# Fitting a minibinder to a DUF3291 protein

The target is a DUF3291 domain-containing protein from Streptomonospora litoralis, possibly one domain of it: MLNRMSDHRLAQLNIAALKAPLDDPALADFVALLDPINALAEASPGFVWRYVDENGADATAARPFGDDLIVNFSLWADRDSLWNFTYRSGHLDLLRRRREWFTRMAAAHQVMWWVPAGRIPTIEEAGERLALLRANGPSPEAFTFTDSYPPPSAPPTTAETGTPETATRAGAGLTPPRPASPSSS

The starting design is a 65-residue minibinder: NEEEEDEKILDKMDEIFDKMIEDFEKELKKSGGKNKDEIMDKFDSSLTPYQKLEYAFLQRRARRR

Modelled complex:
Amino acid sequence: MLNRMSDHRLAQLNIAALKAPLDDPALADFVALLDPINALAEASPGFVWRYVDENGADATAARPFGDDLIVNFSLWADRDSLWNFTYRSGHLDLLRRRREWFTRMAAAHQVMWWVPAGRIPTIEEAGERLALLRANGPSPEAFTFTDSYPPPSAPPTTAETGTPETATRAGAGLTPPRPASPSSS
Amino acid sequence: NEEEEDEKILDKMDEIFDKMIEDFEKELKKSGGKNKDEIMDKFDSSLTPYQKLEYAFLQRRARRR
């Protein structure tokens, strides 16, 4: 196992507009996929956490964005982990049949952002990140798969073991990839 | 007018995405389960046109006041 330390995890919020109430027979196949897909996510490499309501049910019982919008909100180790779950696993059945169950949304409905390791993001925070994406377009603070924004880290204080050797501790404190100005090198 | 342009972009994005899924599923079926990694890599590459449109759409929406 390659241990590539990261000080951040990738949060992802997706909202979707239901065509009918969840108990409508038209959504029966979607509802039947929820447990398998949630189990698939939890078993996927790089999965960290997913949002559920207060009773431990899946996120489809929660309506933080209104009665017609369901929420999928999760935390992943990195972008590749989320990508592999989204596009290269059994999750593709959900994507293929999406127009059977969901209506198209004209505004952005998926957003990603980096969260410090060990912190669990809140639904209020997720809503703010979606609003930021809608207001400004993609940015390091709110983006989609179409970009390659790295974790928002101060120089090398978030360094991993794979960073340049200038982060070595041979008598000097942690510094940017190059010695900081205060260093009298 | 900008709303009409937005709807055209969204229509195109849906068309591209549906086509990608359809082509990907056809290739998986045709291969009989062989060459999965190659087919998956092709699918990843085919997402590029969709992602470019999404980026442009998000930027266009953000520039409106």

The target's site combines an arginine-rich helical surface, which includes Trp83, Tyr87 and Leu92, with loops around Arg104 and Thr146. Two binder helices lie against it. Every structure and every effect on binding described here is computed, not measured.

Each candidate makes replacements in the parent sequence, meaning the best design so far, and is compared with it.

## The Arg98 to Arg104 stretch and the Thr146 loop

Leu10, in binder helix 1, rests against target Arg104 and Ala106. What does L10R do?

Prediction: The candidate comes out level and is not kept. The binder shifts, and Arg10 touches target Arg104 and hydrogen-bonds to the Met105 backbone. Gains and losses elsewhere may cancel.

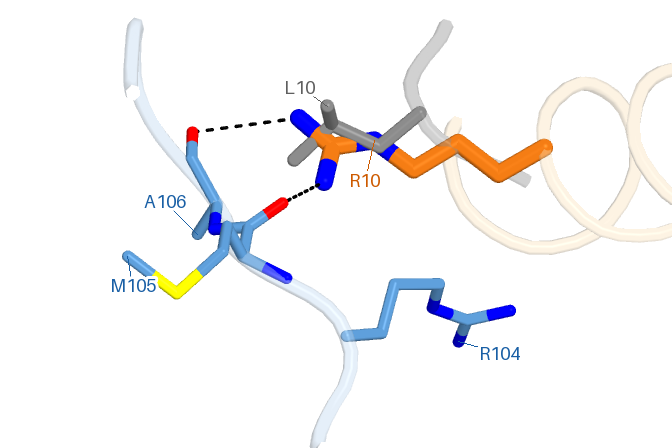
L10R beside target Arg104, Met105 and Ala106, with the old side chain gray, the new one orange and target residues blue. Here and below, any dashes link polar atoms that lie close in one sampled model; the text follows the consensus of the predictions, so the two can differ.

Asp18, also in helix 1, forms a salt bridge with target Arg98. How does the longer acid of D18E fare?

Prediction: It comes out behind, with no reliable placement on the target. The charge is unchanged, so side-chain length may matter here.

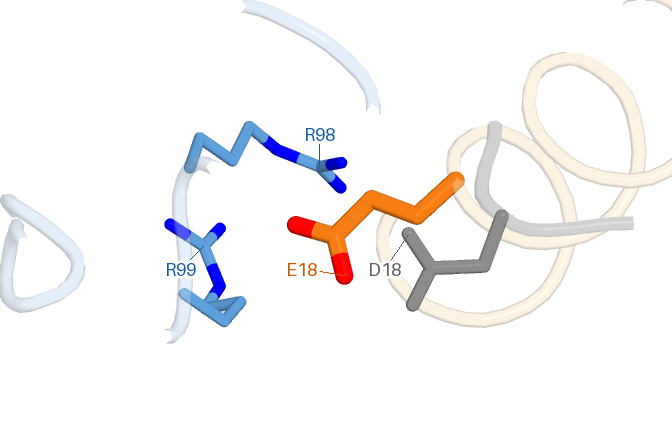
D18E overlaid on the parent's pose, near target Arg98 and Arg99.

In helix 2, Gln51 lies against target Thr146. What follows from Q51Y?

Prediction: Neither design leads, and the parent sequence stays. Tyr51 keeps the Thr146 contact and hydrogen-bonds to target Gln110, but the binder moves and its Asp41 loses a salt bridge to target Arg88. The ring seems to trade some contacts for others.

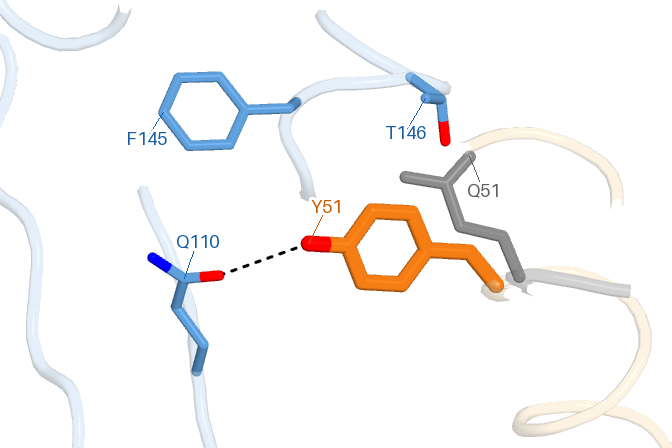
Q51Y near target Gln110, Phe145 and Thr146, with the old binder overlaid on the new pose.

Leu10 touches target Arg104 and Ala106, while Ala62 in helix 2 touches target Asn136. What happens with L10T and A62R together?

Prediction: The pair falls behind, and its position on the target is uncertain. Threonine suits helices less well than leucine, and arginine adds charge near an already positive site, but either could be responsible.

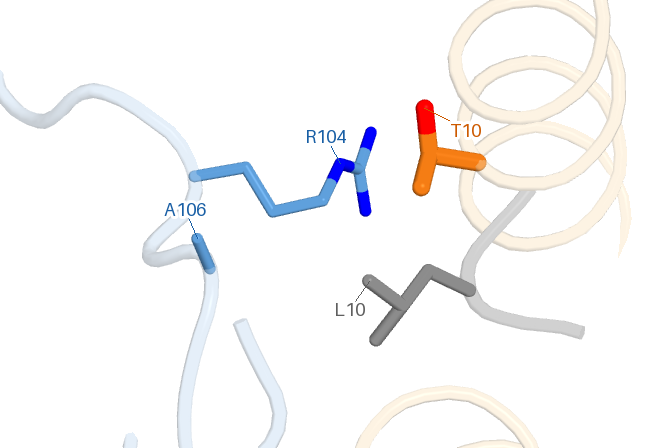
L10T with target Arg104 and Ala106.

In helix 1, Asp11 forms a salt bridge with target Arg104, and Asp14 with Arg99 and Arg104. What is the effect of D11S with D14P?

Prediction: This candidate comes out far behind, without a dependable pose. Both acids are gone, and proline cannot donate the backbone hydrogen bond a helix needs. Lost charge and a distorted helix are both plausible causes.

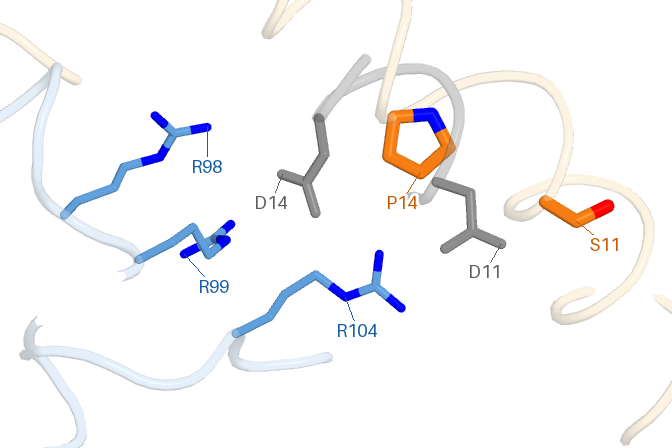
D11S and D14P overlaid on the parent's pose, near target Arg98, Arg99 and Arg104.

## Along helix 2

Met40 lies against target Arg88, and Phe57 only grazes target Ala106. How do M40K and F57L fare together?

Prediction: They trail by a wide margin, and no trustworthy complex emerges. Lysine could repel target Arg88, or the lost phenylalanine could matter to the binder's own fold; the pair leaves this open.

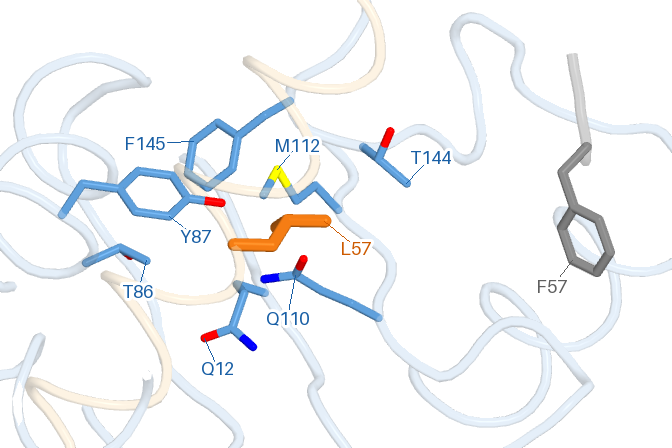
F57L overlaid on the parent's pose, with target residues including Tyr87, Gln110 and Phe145.

Gln59 sits against target Pro138. What does Q59I bring?

Prediction: The candidate ends far behind, with its placement unresolved. Isoleucine is branched near the backbone and lacks glutamine's hydrogen-bonding amide, which may suit this spot poorly. The old contact alone does not explain so large a drop.

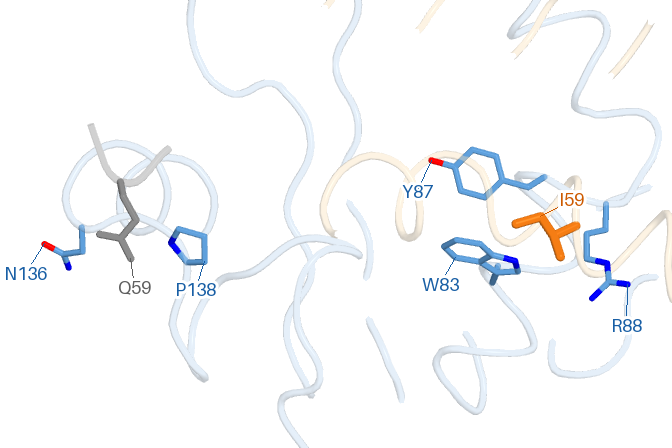
Q59I overlaid on the parent's pose, with target residues including Asn136 and Pro138.

Met40 contacts target Arg88. What about M40Y?

Prediction: It comes out ahead and becomes the parent sequence. Tyr40 also lies against Arg88, and an aromatic ring is plausibly a better partner for arginine's flat, charged end. The binder shifts too: its Gln51 gains a hydrogen bond to target Tyr87 and its Lys52 reaches target Thr146, while its Asp41 loses the bridge to Arg88. The benefit may therefore be spread across the interface.

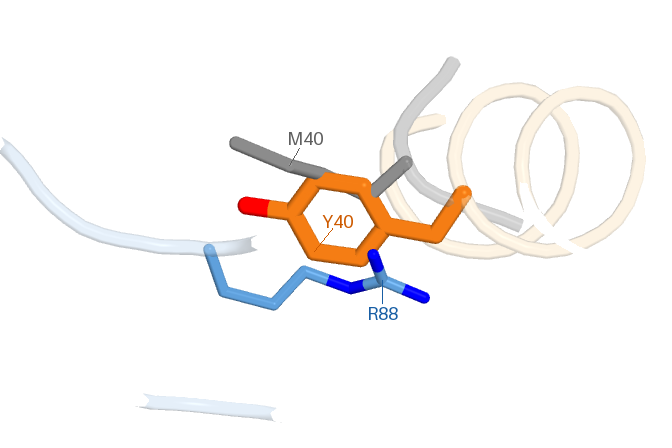
M40Y beside target Arg88.

Leu47 nestles against target Trp83 and Tyr87. Does L47I change anything?

Prediction: The result is about even, so leucine stays. Ile47 meets the same rings, suggesting that either hydrophobic shape serves.

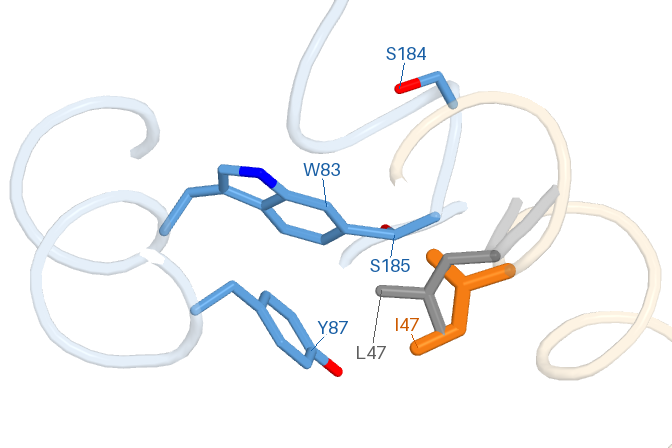
L47I with target Trp83, Tyr87, Ser184 and Ser185.

In the present pose, Glu54 just brushes target His109. Where does the charge reversal E54R land?

Prediction: It lands far behind, and the binder has no clear position. Little direct contact is at stake, so the likelier cause is added positive charge facing an arginine-rich target.

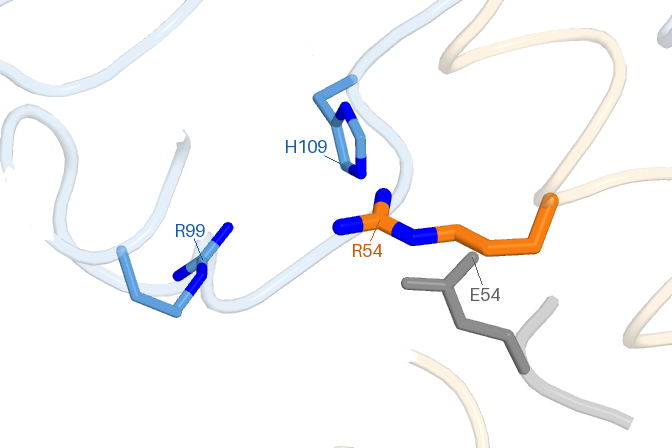
E54R overlaid on the parent's pose, near target Arg99 and His109.

Leu58 leans on target Ala107. What comes of L58A?

Prediction: The candidate drops behind. Ala58 still touches Ala107, but probably buries less surface against this loop than leucine does.

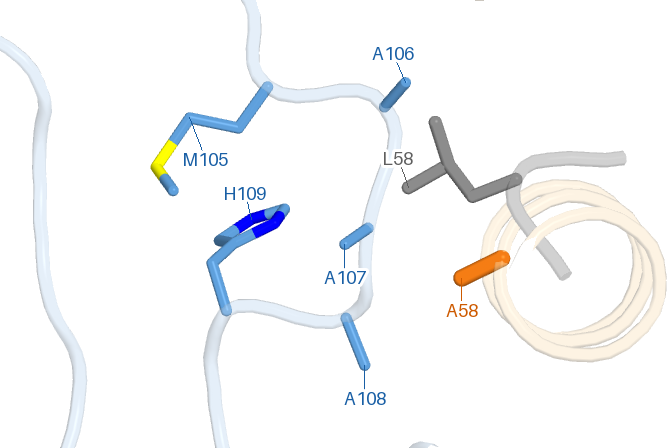
L58A beside the target loop from Met105 to His109.

Thr48 contacts target Thr146, and Gln59 now hydrogen-bonds to the backbone of target Arg134. How does T48Q with Q59E compare?

Prediction: It comes out behind. Gln48 only skims Thr146, Glu59 only skims target Leu133 and Arg134, and binder Tyr55 loses its hydrogen bond to the Leu133 backbone. Glutamate, like isoleucine, cannot donate a side-chain hydrogen bond, which fits both results at position 59, although T48Q may contribute.

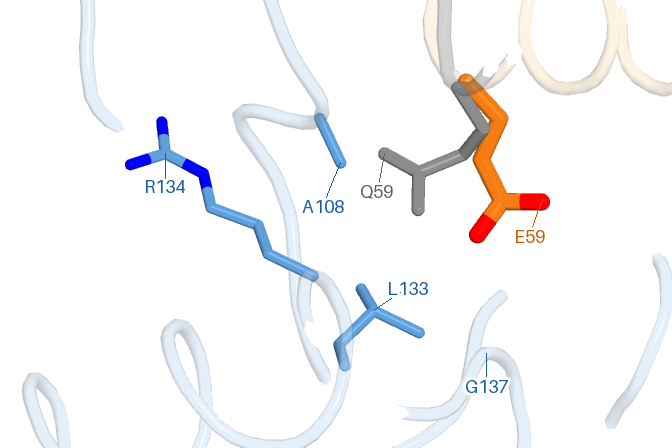
Q59E with target Ala108, Leu133, Arg134 and Gly137.

## Charge pairs at Arg104, Asp147 and Arg96

Asp11 pairs with target Arg104, while Lys52 in helix 2 touches target Thr146 and pairs with Asp147. What do D11P and K52F do?

Prediction: Together they come out far behind. Pro11 still touches Arg104 and Phe52 still touches Thr146, but both salt bridges vanish, as does the one from binder Glu7 to Arg104. Nonpolar contact apparently fails to make up for them, and proline may also strain helix 1.

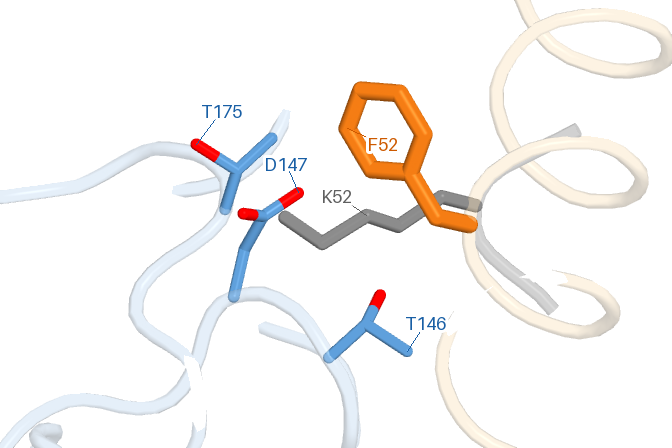
K52F with target Thr146, Asp147 and Thr175.

Glu25, in helix 1, forms a salt bridge with target Arg96 and lies near target Asp93. How does E25D fare?

Prediction: This candidate pulls ahead and is the new parent sequence. Asp25 keeps the bridge without coming close to Asp93, so the shorter acid probably preserves attraction while easing repulsion. Binder Asp41 also regains its bridge to target Arg88, and binder Phe43 its contact with target Leu92.

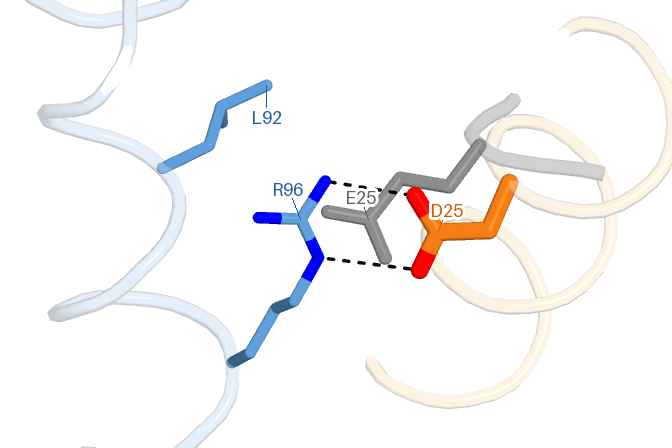
E25D with target Leu92 and Arg96.

## Trp83, Tyr87 and the neighboring loops

Gln51 now touches target Trp83 and Thr146 and hydrogen-bonds to Tyr87. Arg63, late in helix 2, grazes target Arg134 and Ala135. What results from Q51L with R63A?

Prediction: The pair comes out ahead, and both replacements are carried forward. Leu51 fits against Trp83, Tyr87 and Thr146, while Ala63 makes no lasting target contact. Leucine may suit the aromatic patch, and removing a positive charge near Arg134 may help, but neither can be credited alone.

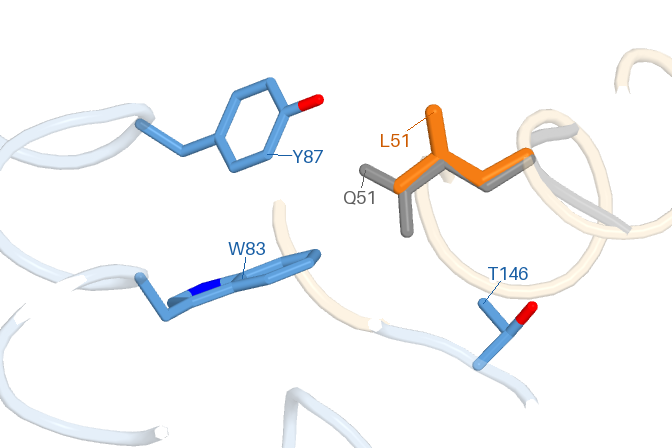
Q51L with target Trp83, Tyr87 and Thr146, the old binder overlaid on the new pose.

Glu54 still makes only glancing contact with target His109. What does E54F do?

Prediction: It draws level and is not adopted. Phe54 settles against His109, but binder Tyr55 exchanges target Ala108, Leu133 and Pro138 for Thr146, perhaps offsetting the gain. An acid thus seems dispensable here, which points to arginine itself as the trouble in E54R.

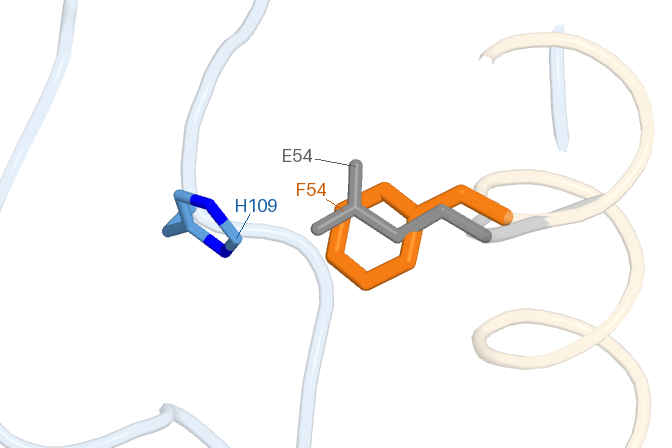
E54F beside target His109.

Leu47 lies against target Trp83 and Tyr87, and Ala62 now grazes target Ala106 and Ala107. How do L47G and A62R fare?

Prediction: They finish far behind. The binder shifts: Gly47 merely brushes target Pro176 and Pro177, binder Leu51 also leaves the aromatic rings, and Arg62 meets target Asn136 and Gly137. Losing the hydrophobic patch is a likely cause, but A62R also appears in an earlier candidate that trails and may share the blame.

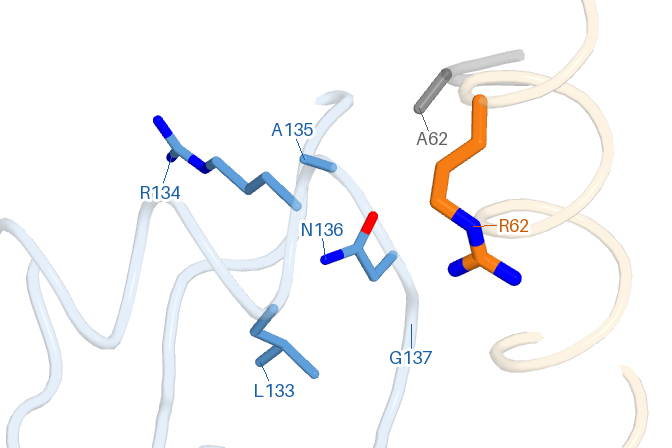
A62R beside target Leu133 through Gly137, with the old binder overlaid on the new pose.

Asp44, in helix 2, touches and hydrogen-bonds to target Trp83 and forms a salt bridge with Arg88. What is the effect of D44G?

Prediction: The two designs are about level, and aspartate stays. Gly44 hardly reaches Trp83, but binder Asp37 picks up a salt bridge to Arg88 and may compensate.

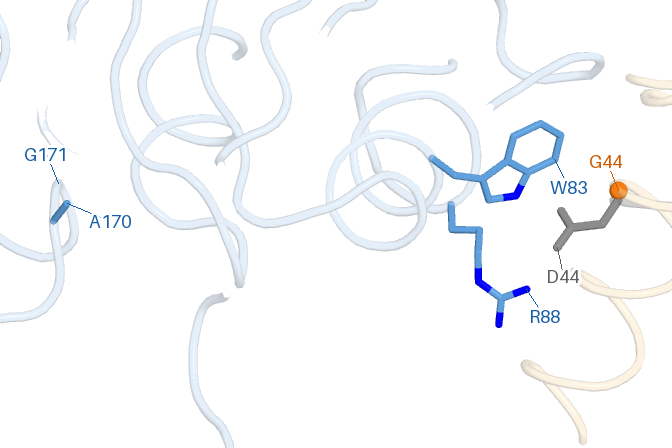
D44G with target Trp83, Arg88, Ala170 and Gly171.

## What the target wants from a binder

The best design carries E25D, M40Y, Q51L and R63A. It comes out far ahead of the starting design in the prediction, with a confidently modelled interface.

Its sequence is: NEEEEDEKILDKMDEIFDKMIEDFDKELKKSGGKNKDEIYDKFDSSLTPYLKLEYAFLQRRAARR

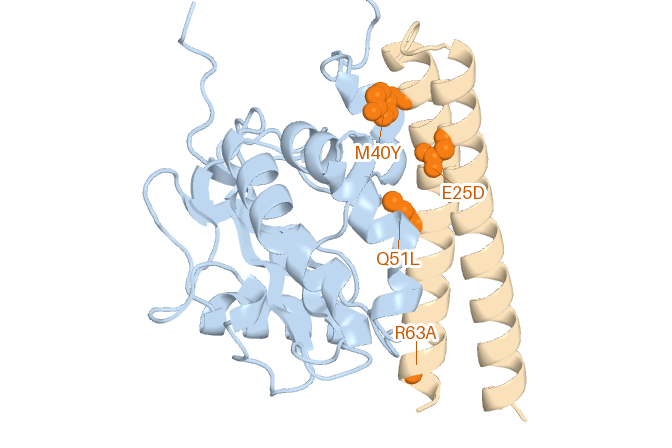
The whole final complex, with the target pale blue, the binder pale orange and side chains that differ from the start as orange spheres.

The predictions favor acids along helix 1 facing the target's arginines: binder Glu7, Asp11 and Asp14 at Arg104, Asp14 and Asp18 at Arg98, and Asp25 at Arg96. At positions 18 and 25, aspartate does better than glutamate. Binder Phe17, Ile21 and Phe24 add nonpolar contact along the same target helix, though they go untested.

On helix 2, the predictions favor tyrosine at 40 against target Arg88, and leucine or isoleucine at 47 against target Trp83 and Tyr87. Leu51 joins that patch, with support only as a pair with Ala63. Toward the loops, they favor keeping binder Lys52 opposite target Asp147, leucine's bulk at 58, and glutamine at 59 for its hydrogen bond to the target backbone. Binder Tyr55 spans these loops but is never itself replaced. Positions 10 and 44 tolerate some change.

The predictions argue against arginine at 54 and isoleucine at 59. Less certainly, because the replacements come in pairs, they also disfavor proline in helix 1, glycine at 47, and positive charge at 40 or 62.